Engineer: What is the target, and which part of it does the binder address?

Analyst: It is a hypoxanthine phosphoribosyltransferase from a Gemmatimonadota bacterium, an enzyme family that salvages purine bases to make nucleotides; the chain here may be one domain of it. The site combines an exposed strand edge, a helix carrying a prominent tyrosine, and nearby loops. It is largely nonpolar and aromatic, with scattered charges. Everything said here about structure and binding comes from computation, not from experiment.

Engineer: These are the two starting sequences, each numbered from its first residue.

Target: MRILLTEVQIAEKVKSLGARLSTDYREKNPILIGCLKGCVVFLADLMREITIPHTIDFVRASTYGTGQVSYGVVKADFFDVNIRGRHAVIVEDIVDTGLTLGYLTEVLTKQEPLSLKVCALLVKPGAHRAPVTIDYRGFDIPGDFVVGYGLDWGERYRDLPYVAVVDEQDA
Starting binder: GSFEIRLSKEDLEQIIKDYEEEEKKAEEKGGPISEYYKGLEKIAKKVLKLKGLDSKDDRLINALVFVIIPIVESR

Co-folded model of the target and the binder:
Amino acid sequence: MRILLTEVQIAEKVKSLGARLSTDYREKNPILIGCLKGCVVFLADLMREITIPHTIDFVRASTYGTGQVSYGVVKADFFDVNIRGRHAVIVEDIVDTGLTLGYLTEVLTKQEPLSLKVCALLVKPGAHRAPVTIDYRGFDIPGDFVVGYGLDWGERYRDLPYVAVVDEQDA
Amino acid sequence: GSFEIRLSKEDLEQIIKDYEEEEKKAEEKGGPISEYYKGLEKIAKKVLKLKGLDSKDDRLINALVFVIIPIVESR
């Protein structure tokens, strides 16, 4: 395991992103929508850097119930977030293929928000295929698998204060 | 709110296989992301029908697409 982004680098970026959001959304009372579970650390730190009135909400993908490809009962969450008439920001921890981000954007746009923008802490090389602009961009990172700062591998490493590249020996 | 759905091993394998077919179709059209989403929704509707759920209910379709995305990305 090697550190890719230190705790200090992340904190400085999050502070910068929060300040930009505070300026851009002044008097707009934005709603921040995080994708659970990975966003949990990023959104928590980001919202503490936003100095204007705002609200938060979440969506999550139901996880299939084992650590391997198998069968079982899956809980599928309804998409109950309401952004009609609001200024909204999707908060992603990491954008890889952009499938999740693009689908969230498409579904949320149908609610006719006043605006809808994207804040992503980490962006992998494949994200350029997404039809959605990343308006508040943290770090471009290599395509390696990363953990820490909310990002997990089998529920492990989520609590690391930094972002690190794992290798096969960390399994 | 939420709903529960039972996905067998065969269901997961079929979802992945169906997505590979839809992925090929989307790439033949130049790869616009909207074609990938049409494919995912088509798969979700098929699964809902097989499980006796309302395959025309957009809330069910959207929720199930969110389940399918991690399945096809982890393959």

How does the starting binder sit on the site?

Analyst: In the model, its first strand pairs with target strand residues 72 to 78, backbone to backbone. Helix 2 and helix 3 cover the target helix around Tyr103, while helix 1 reaches target loop residues Tyr64, Ser70 and Tyr71. This design is the first parent.

Engineer: Trial 1 is glycine 1 to glutamine, at the binder's N-terminus. What does it do?

Analyst: It ranks level with the parent, which stays. Gly1 makes backbone hydrogen bonds to the target's Phe78 and Asp80; Gln1 keeps only the one with Phe78. The longer polar side chain adds no contact of its own, which may be why little changes.

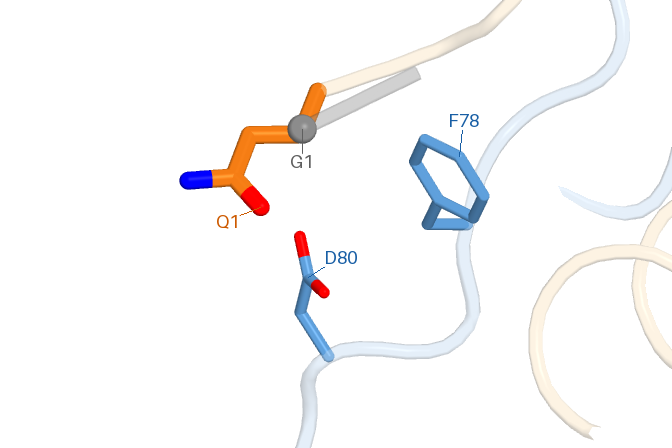
Close-up of glycine 1 to glutamine, with the old side chain gray, the new one orange, and the target's Phe78 and Asp80 blue. The close-ups each come from a single predicted structure, whose polar contacts are dashed; the text follows the consensus of the predictions, so the two can differ.

Engineer: Trial 2 combines three mutations: leucine 12 to asparagine in helix 1, glycine 31 to methionine in a loop, and tyrosine 36 to lysine in helix 2.

Analyst: The modelled interface is neither better nor worse, so the parent stays. Leu12 rests against the target's Tyr64 and Ser70; Asn12 instead hydrogen-bonds to the backbone of Ser70. Met31 finds no lasting contact, and Lys36 loses the hydrogen bond Tyr36 makes to Arg129. Lysine and arginine are both positive, so that swap looks unhelpful, but the trial can't separate the three effects.

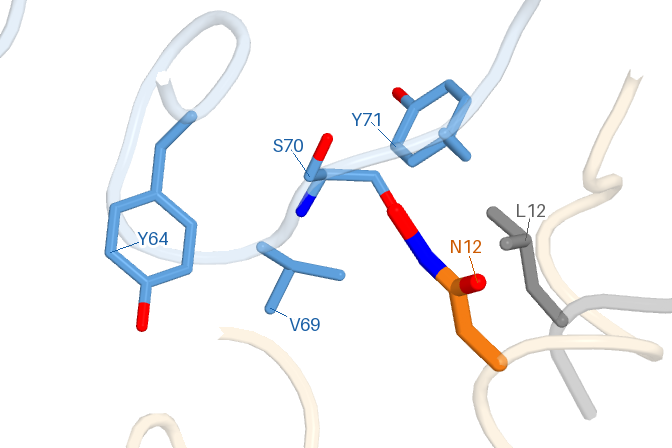
Close-up of leucine 12 to asparagine, with the target's Tyr64, Val69, Ser70 and Tyr71.

Engineer: Trial 3 pairs isoleucine 33 to leucine, in helix 2, with alanine 63 to tyrosine, in helix 3.

Analyst: It is far inferior by the score, and the parent stays. Ala63 sits snugly against the target's Ala76 and Phe78, while Ile33 only grazes Leu99 and Arg129. With both mutations the model no longer settles on a trustworthy placement, so there are no new contacts to read. Tyrosine is much bulkier than alanine and may not fit, though the pair isn't separated here.

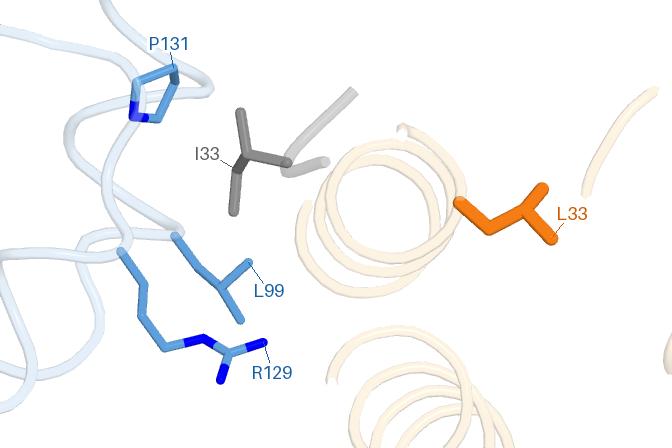
Close-up of isoleucine 33 to leucine, the variant laid onto the earlier design's pose, with the target's Leu99, Arg129 and Pro131.

Engineer: Trial 4 returns to the N-terminus with glycine 1 to leucine and serine 2 to glutamate.

Analyst: This one is predicted to bind much more weakly, and the parent stays. Glu2 does form a salt bridge with the target's Lys75, as opposite charges should. But the whole pose shifts: residue 1 now pairs with Ala76 instead of Phe78, and Phe3 loses both its backbone pairing with Ala76 and its contact with Phe78. The likely reading is that one salt bridge doesn't repay the disturbed strand pairing.

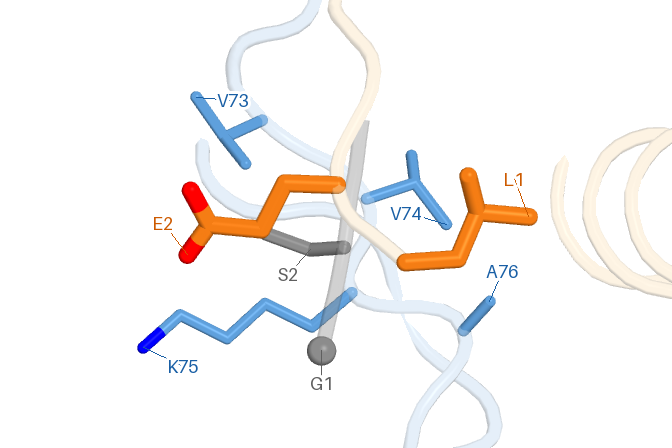
Close-up of serine 2 to glutamate and glycine 1 to leucine, the old binder laid onto the new pose, with the target's Val73, Val74, Lys75 and Ala76.

Engineer: Trial 5 is a single mutation in the middle of helix 2, tyrosine 37 to methionine.

Analyst: The modelled interface improves, and this design becomes the parent. Tyr37 hydrogen-bonds to the backbone of the target's Leu99 and Tyr103 and lies against Leu99, Gly102 and Tyr103. Met37 gives up the hydrogen bonds, keeps those three neighbours and adds Glu106. A flexible, nonpolar side chain probably suits this mostly nonpolar patch.

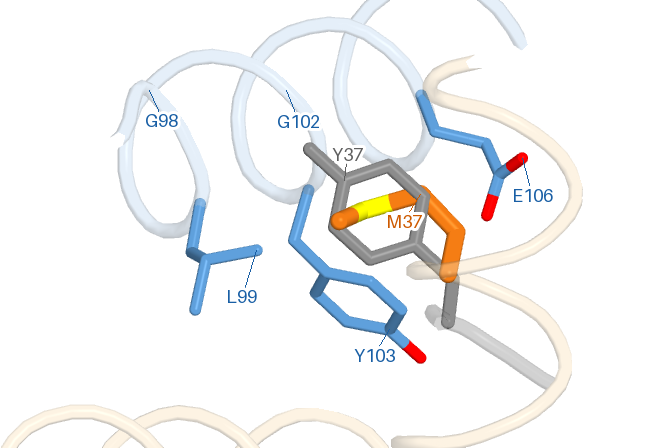
Close-up of tyrosine 37 to methionine, with the target's Gly98, Leu99, Gly102, Tyr103 and Glu106.

Engineer: Trial 6 joins isoleucine 5 to leucine, in the pairing strand, with isoleucine 71 to glutamate, near the end of helix 3.

Analyst: It ranks worse, and the parent stays. Leu5 keeps the backbone pairing with the target's Val74 and even touches its side chain. Ile71, by contrast, leaves a nonpolar contact with Tyr64 and Val69, and Glu71 offers a hydrogen bond to Ser70 instead. Putting a charge where greasy contact was is the likelier cost, but neither mutation is tested alone.

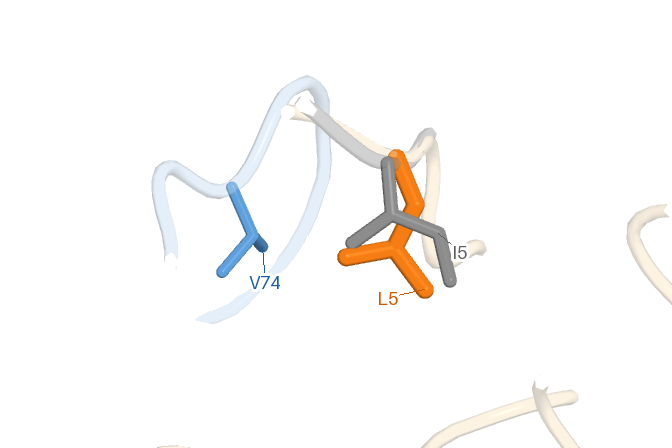
Close-up of isoleucine 5 to leucine, with the target's Val74.

Engineer: Trial 7 takes glutamate 4 to proline, in the same strand, and leucine 40 to methionine, in helix 2.

Analyst: The modelled interface deteriorates, so the parent is kept. Glu4 lies against the target's Val73; Pro4 has only faint contact there and with Val74. Leu40 merely brushes Leu99, and Met40 loses even that. Leu7, further along the strand, also lets go of Val74. Proline is rigid and lacks a backbone NH, so it may suit a strand poorly, yet the blame can't be assigned for certain.

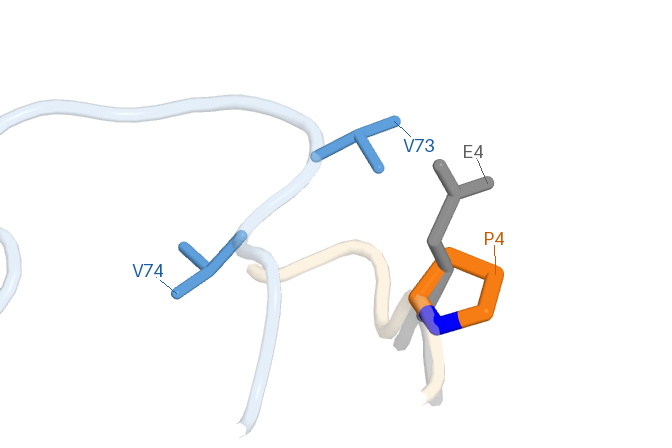
Close-up of glutamate 4 to proline, with the target's Val73 and Val74.

Engineer: Trial 8 sets isoleucine 5 to valine together with asparagine 62 to threonine, in helix 3.

Analyst: This pair is superior by the score and becomes the parent. Val5 preserves the backbone pairing with the target's Val74. Asn62 hydrogen-bonds to Tyr103 and touches Tyr103 and Val107; Thr62 keeps the hydrogen bond and trades Val107 for Phe79. Threonine's methyl group may suit these aromatic neighbours. Elsewhere Glu23 gains a salt bridge with Arg129, so the credit remains shared.

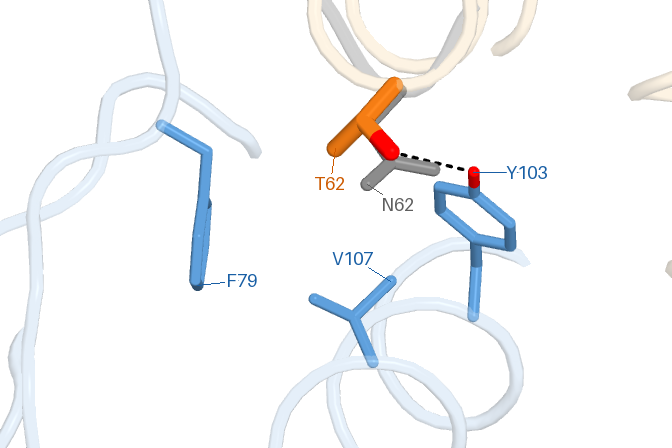
Close-up of asparagine 62 to threonine, with the target's Phe79, Tyr103 and Val107.

Engineer: Trial 9 is leucine 60 to methionine, in helix 3.

Analyst: There is no real difference, and the parent stays. Either side chain rests against the target's Phe78. Both are nonpolar and similar in size, which fits the even result.

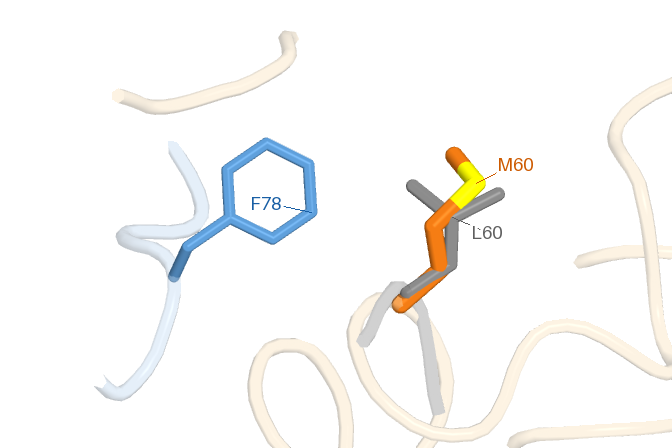
Close-up of leucine 60 to methionine, with the target's Phe78.

Engineer: Trial 10 reverses a charge in the first strand: arginine 6 to glutamate.

Analyst: It scores on a par with the parent, which stays. Residue 6 has only marginal contact with the target's Gly72 and Val73 in either form, so its charge probably matters little. Tyr36 gains a hydrogen bond to Arg129, while Ile33 and Met37 each lose some contact.

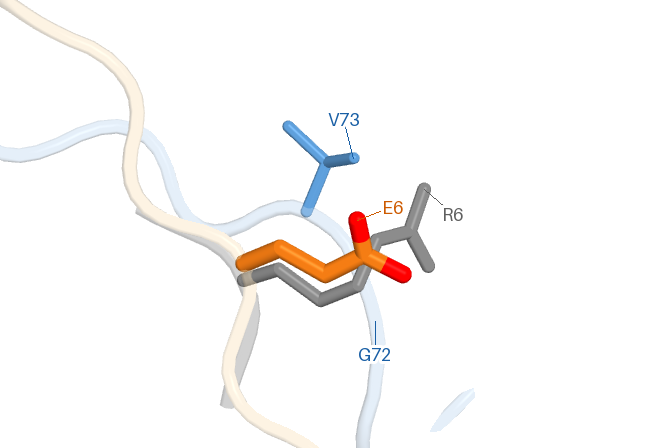
Close-up of arginine 6 to glutamate, with the target's Gly72 and Val73.

Engineer: Trial 11 is serine 74 to tryptophan, at the far end of helix 3.

Analyst: The ranking hardly moves, and the parent stays. Ser74 just reaches the target's Val69; Trp74 lies against Thr66 instead. The salt bridge between Glu23 and Arg129 disappears, which may offset what the large aromatic ring adds.

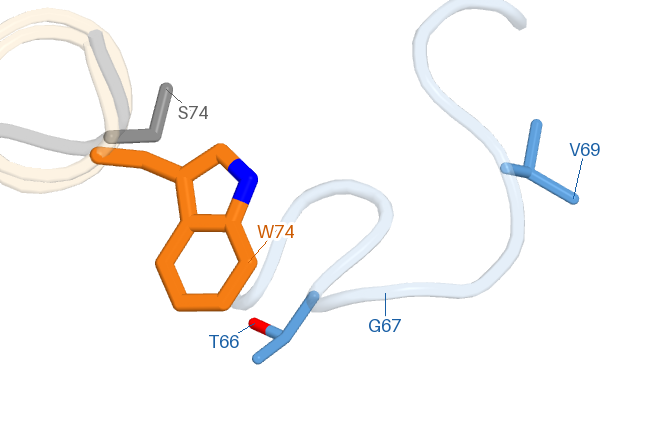
Close-up of serine 74 to tryptophan, with the target's Thr66, Gly67 and Val69.

Engineer: Trial 12 is glutamate 27 to tryptophan, in helix 1.

Analyst: Predicted binding is essentially unchanged, so the parent stays. Glu27 is only marginally near the target's Arg129, and Trp27 has no lasting contact at all. A position this peripheral seems to give a big side chain nothing to hold.

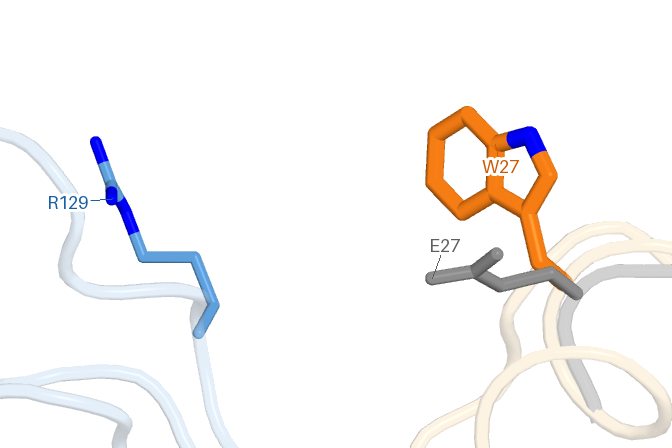
Close-up of glutamate 27 to tryptophan, with the target's Arg129.

Engineer: Trial 13 changes two neighbours at the end of helix 3: glutamate 73 to leucine and serine 74 to lysine.

Analyst: The double mutant is predicted to bind more weakly, and the parent stays. Glu73 hydrogen-bonds to the target's Thr97 and lies against it. Leu73 keeps the touch and adds Leu99, but can't make the hydrogen bond. Lys74 has no steady contact, and Glu23 loses its salt bridge with Arg129. The missing polar interactions are a plausible cause, shared between the two mutations.

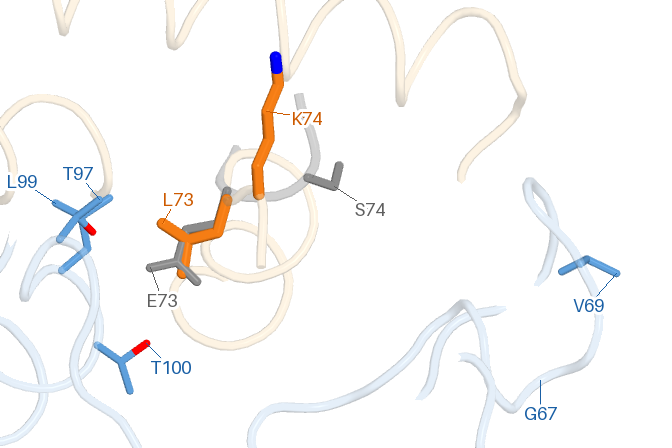
Close-up of glutamate 73 to leucine and serine 74 to lysine, with the target's Gly67, Val69, Thr97, Leu99 and Thr100.

Engineer: Trial 14 has three mutations: isoleucine 33 to leucine in helix 2, valine 65 to threonine in helix 3, and arginine 75 to glutamine at the C-terminus.

Analyst: The trio ranks better and becomes the parent. Ile33 sits against the target's Gly102 and Ala130; Leu33 keeps Gly102 and reaches Glu106 and Pro131. Thr65 holds the same contact with Tyr103 as Val65, and residue 75 touches nothing steadily before or after. The wider reach of Leu33 is a reasonable explanation, but not an isolated one.

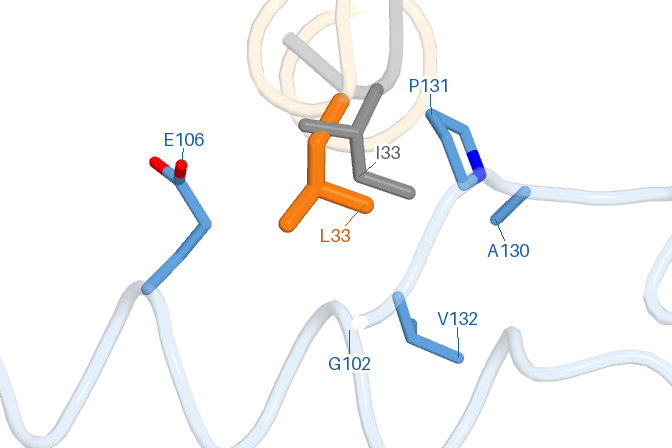
Close-up of isoleucine 33 to leucine, with the target's Gly102, Glu106, Ala130, Pro131 and Val132.

Engineer: Trial 15 is valine 5 to isoleucine, restoring the original strand residue.

Analyst: It comes out even, and the parent keeps valine. The backbone pairing with the target's Val74 is the same with either residue. Both are nonpolar and branched, so the strand seems to accept them equally.

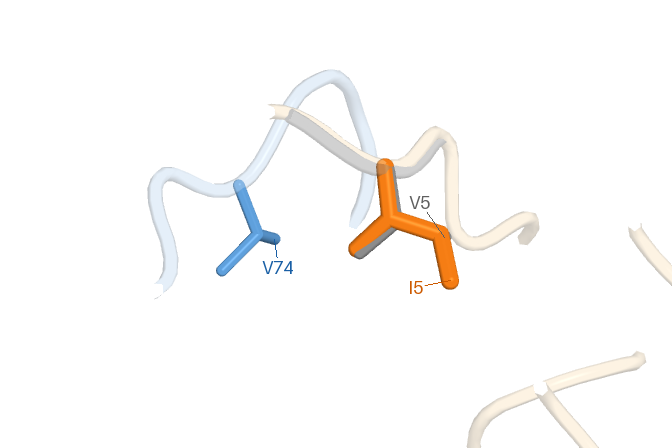
Close-up of valine 5 to isoleucine, with the target's Val74.

Engineer: Trial 16 combines glutamate 4 to lysine in the strand, lysine 9 to leucine in helix 1, and methionine 37 to arginine in helix 2.

Analyst: The three together neither gain nor lose rank, and the parent stays. Lys4 still lies against the target's Val73, and Leu9 against Tyr71. Met37 touches Gly102, Tyr103 and Glu106; Arg37 drops Gly102 and forms a salt bridge with Glu106, but brings its positive charge close to Lys110. Attraction and repulsion may roughly cancel.

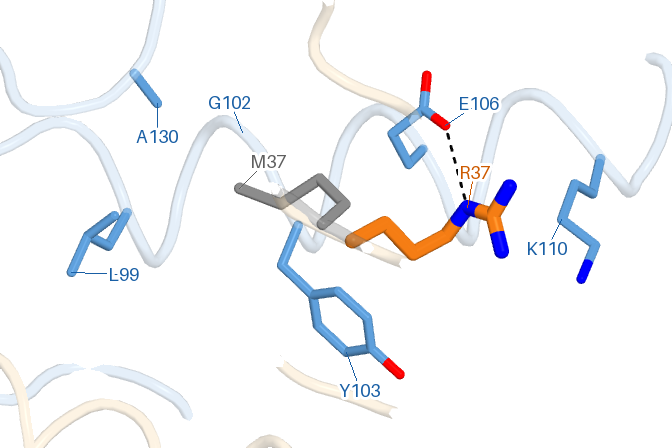
Close-up of methionine 37 to arginine, with the target's Leu99, Gly102, Tyr103, Glu106, Lys110 and Ala130.

Engineer: Trial 17 is threonine 65 to aspartate, in helix 3.

Analyst: It ranks far worse, and the parent stays. Thr65 rests against the target's Tyr103. Asp65 does too, and adds a hydrogen bond to it, but Glu41 loses its own hydrogen bond to that tyrosine, and Lys9 and Tyr36 each lose a contact. A negative charge is probably costly in this close-packed spot.

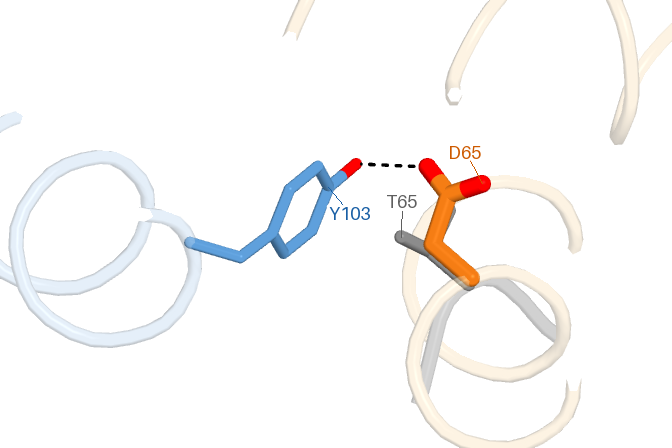
Close-up of threonine 65 to aspartate, with the target's Tyr103.

Engineer: Which design stands at the end?

Analyst: The parent from trial 14 is the overall best, and it ranks far better than the starting binder. It carries valine 5, leucine 33, methionine 37, threonine 62, threonine 65 and glutamine 75.

Final binder: GSFEVRLSKEDLEQIIKDYEEEEKKAEEKGGPLSEYMKGLEKIAKKVLKLKGLDSKDDRLITALTFVIIPIVESQ

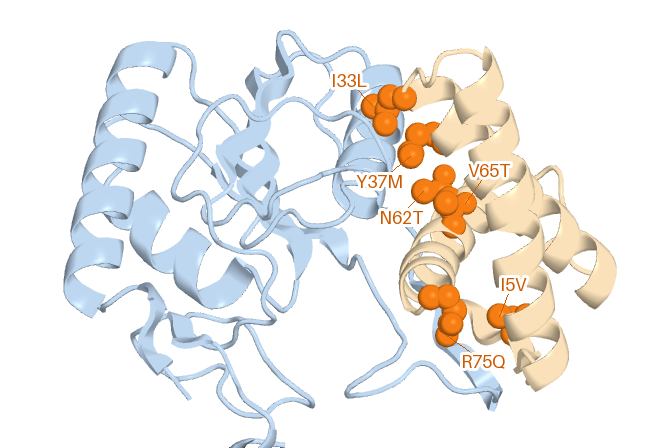
The whole final complex, target pale blue and binder pale orange, with the side chains that differ from the start as orange spheres.

Engineer: What does this target want from a binder?

Analyst: The predictions favor an undisturbed first strand, paired through its backbone with the target's Gly72, Val74, Ala76 and Phe78. Position 5 takes valine or isoleucine equally well. Proline at 4 and the leucine and glutamate pair at 1 and 2 appear in losing trials.

Around Tyr103, they favor mid-sized, mostly nonpolar side chains: methionine at 37, the clearest single gain, and probably leucine at 33. Threonine at 62 and 65 belongs to winning combinations, while aspartate at 65 is a clear liability. Keeping alanine at 63 looks prudent, since tyrosine there coincides with a collapse of the predicted pose, and leucine 33 does well without it.

At the end of helix 3, nonpolar isoleucine 71 against Tyr64 and Val69, and glutamate 73 bonded to Thr97, both look worth keeping, though their replacements are tested only in pairs. Positions 6, 27 and 74 sit at the margins, where even drastic single swaps change little. None of this shows that any design truly binds; only an experiment can.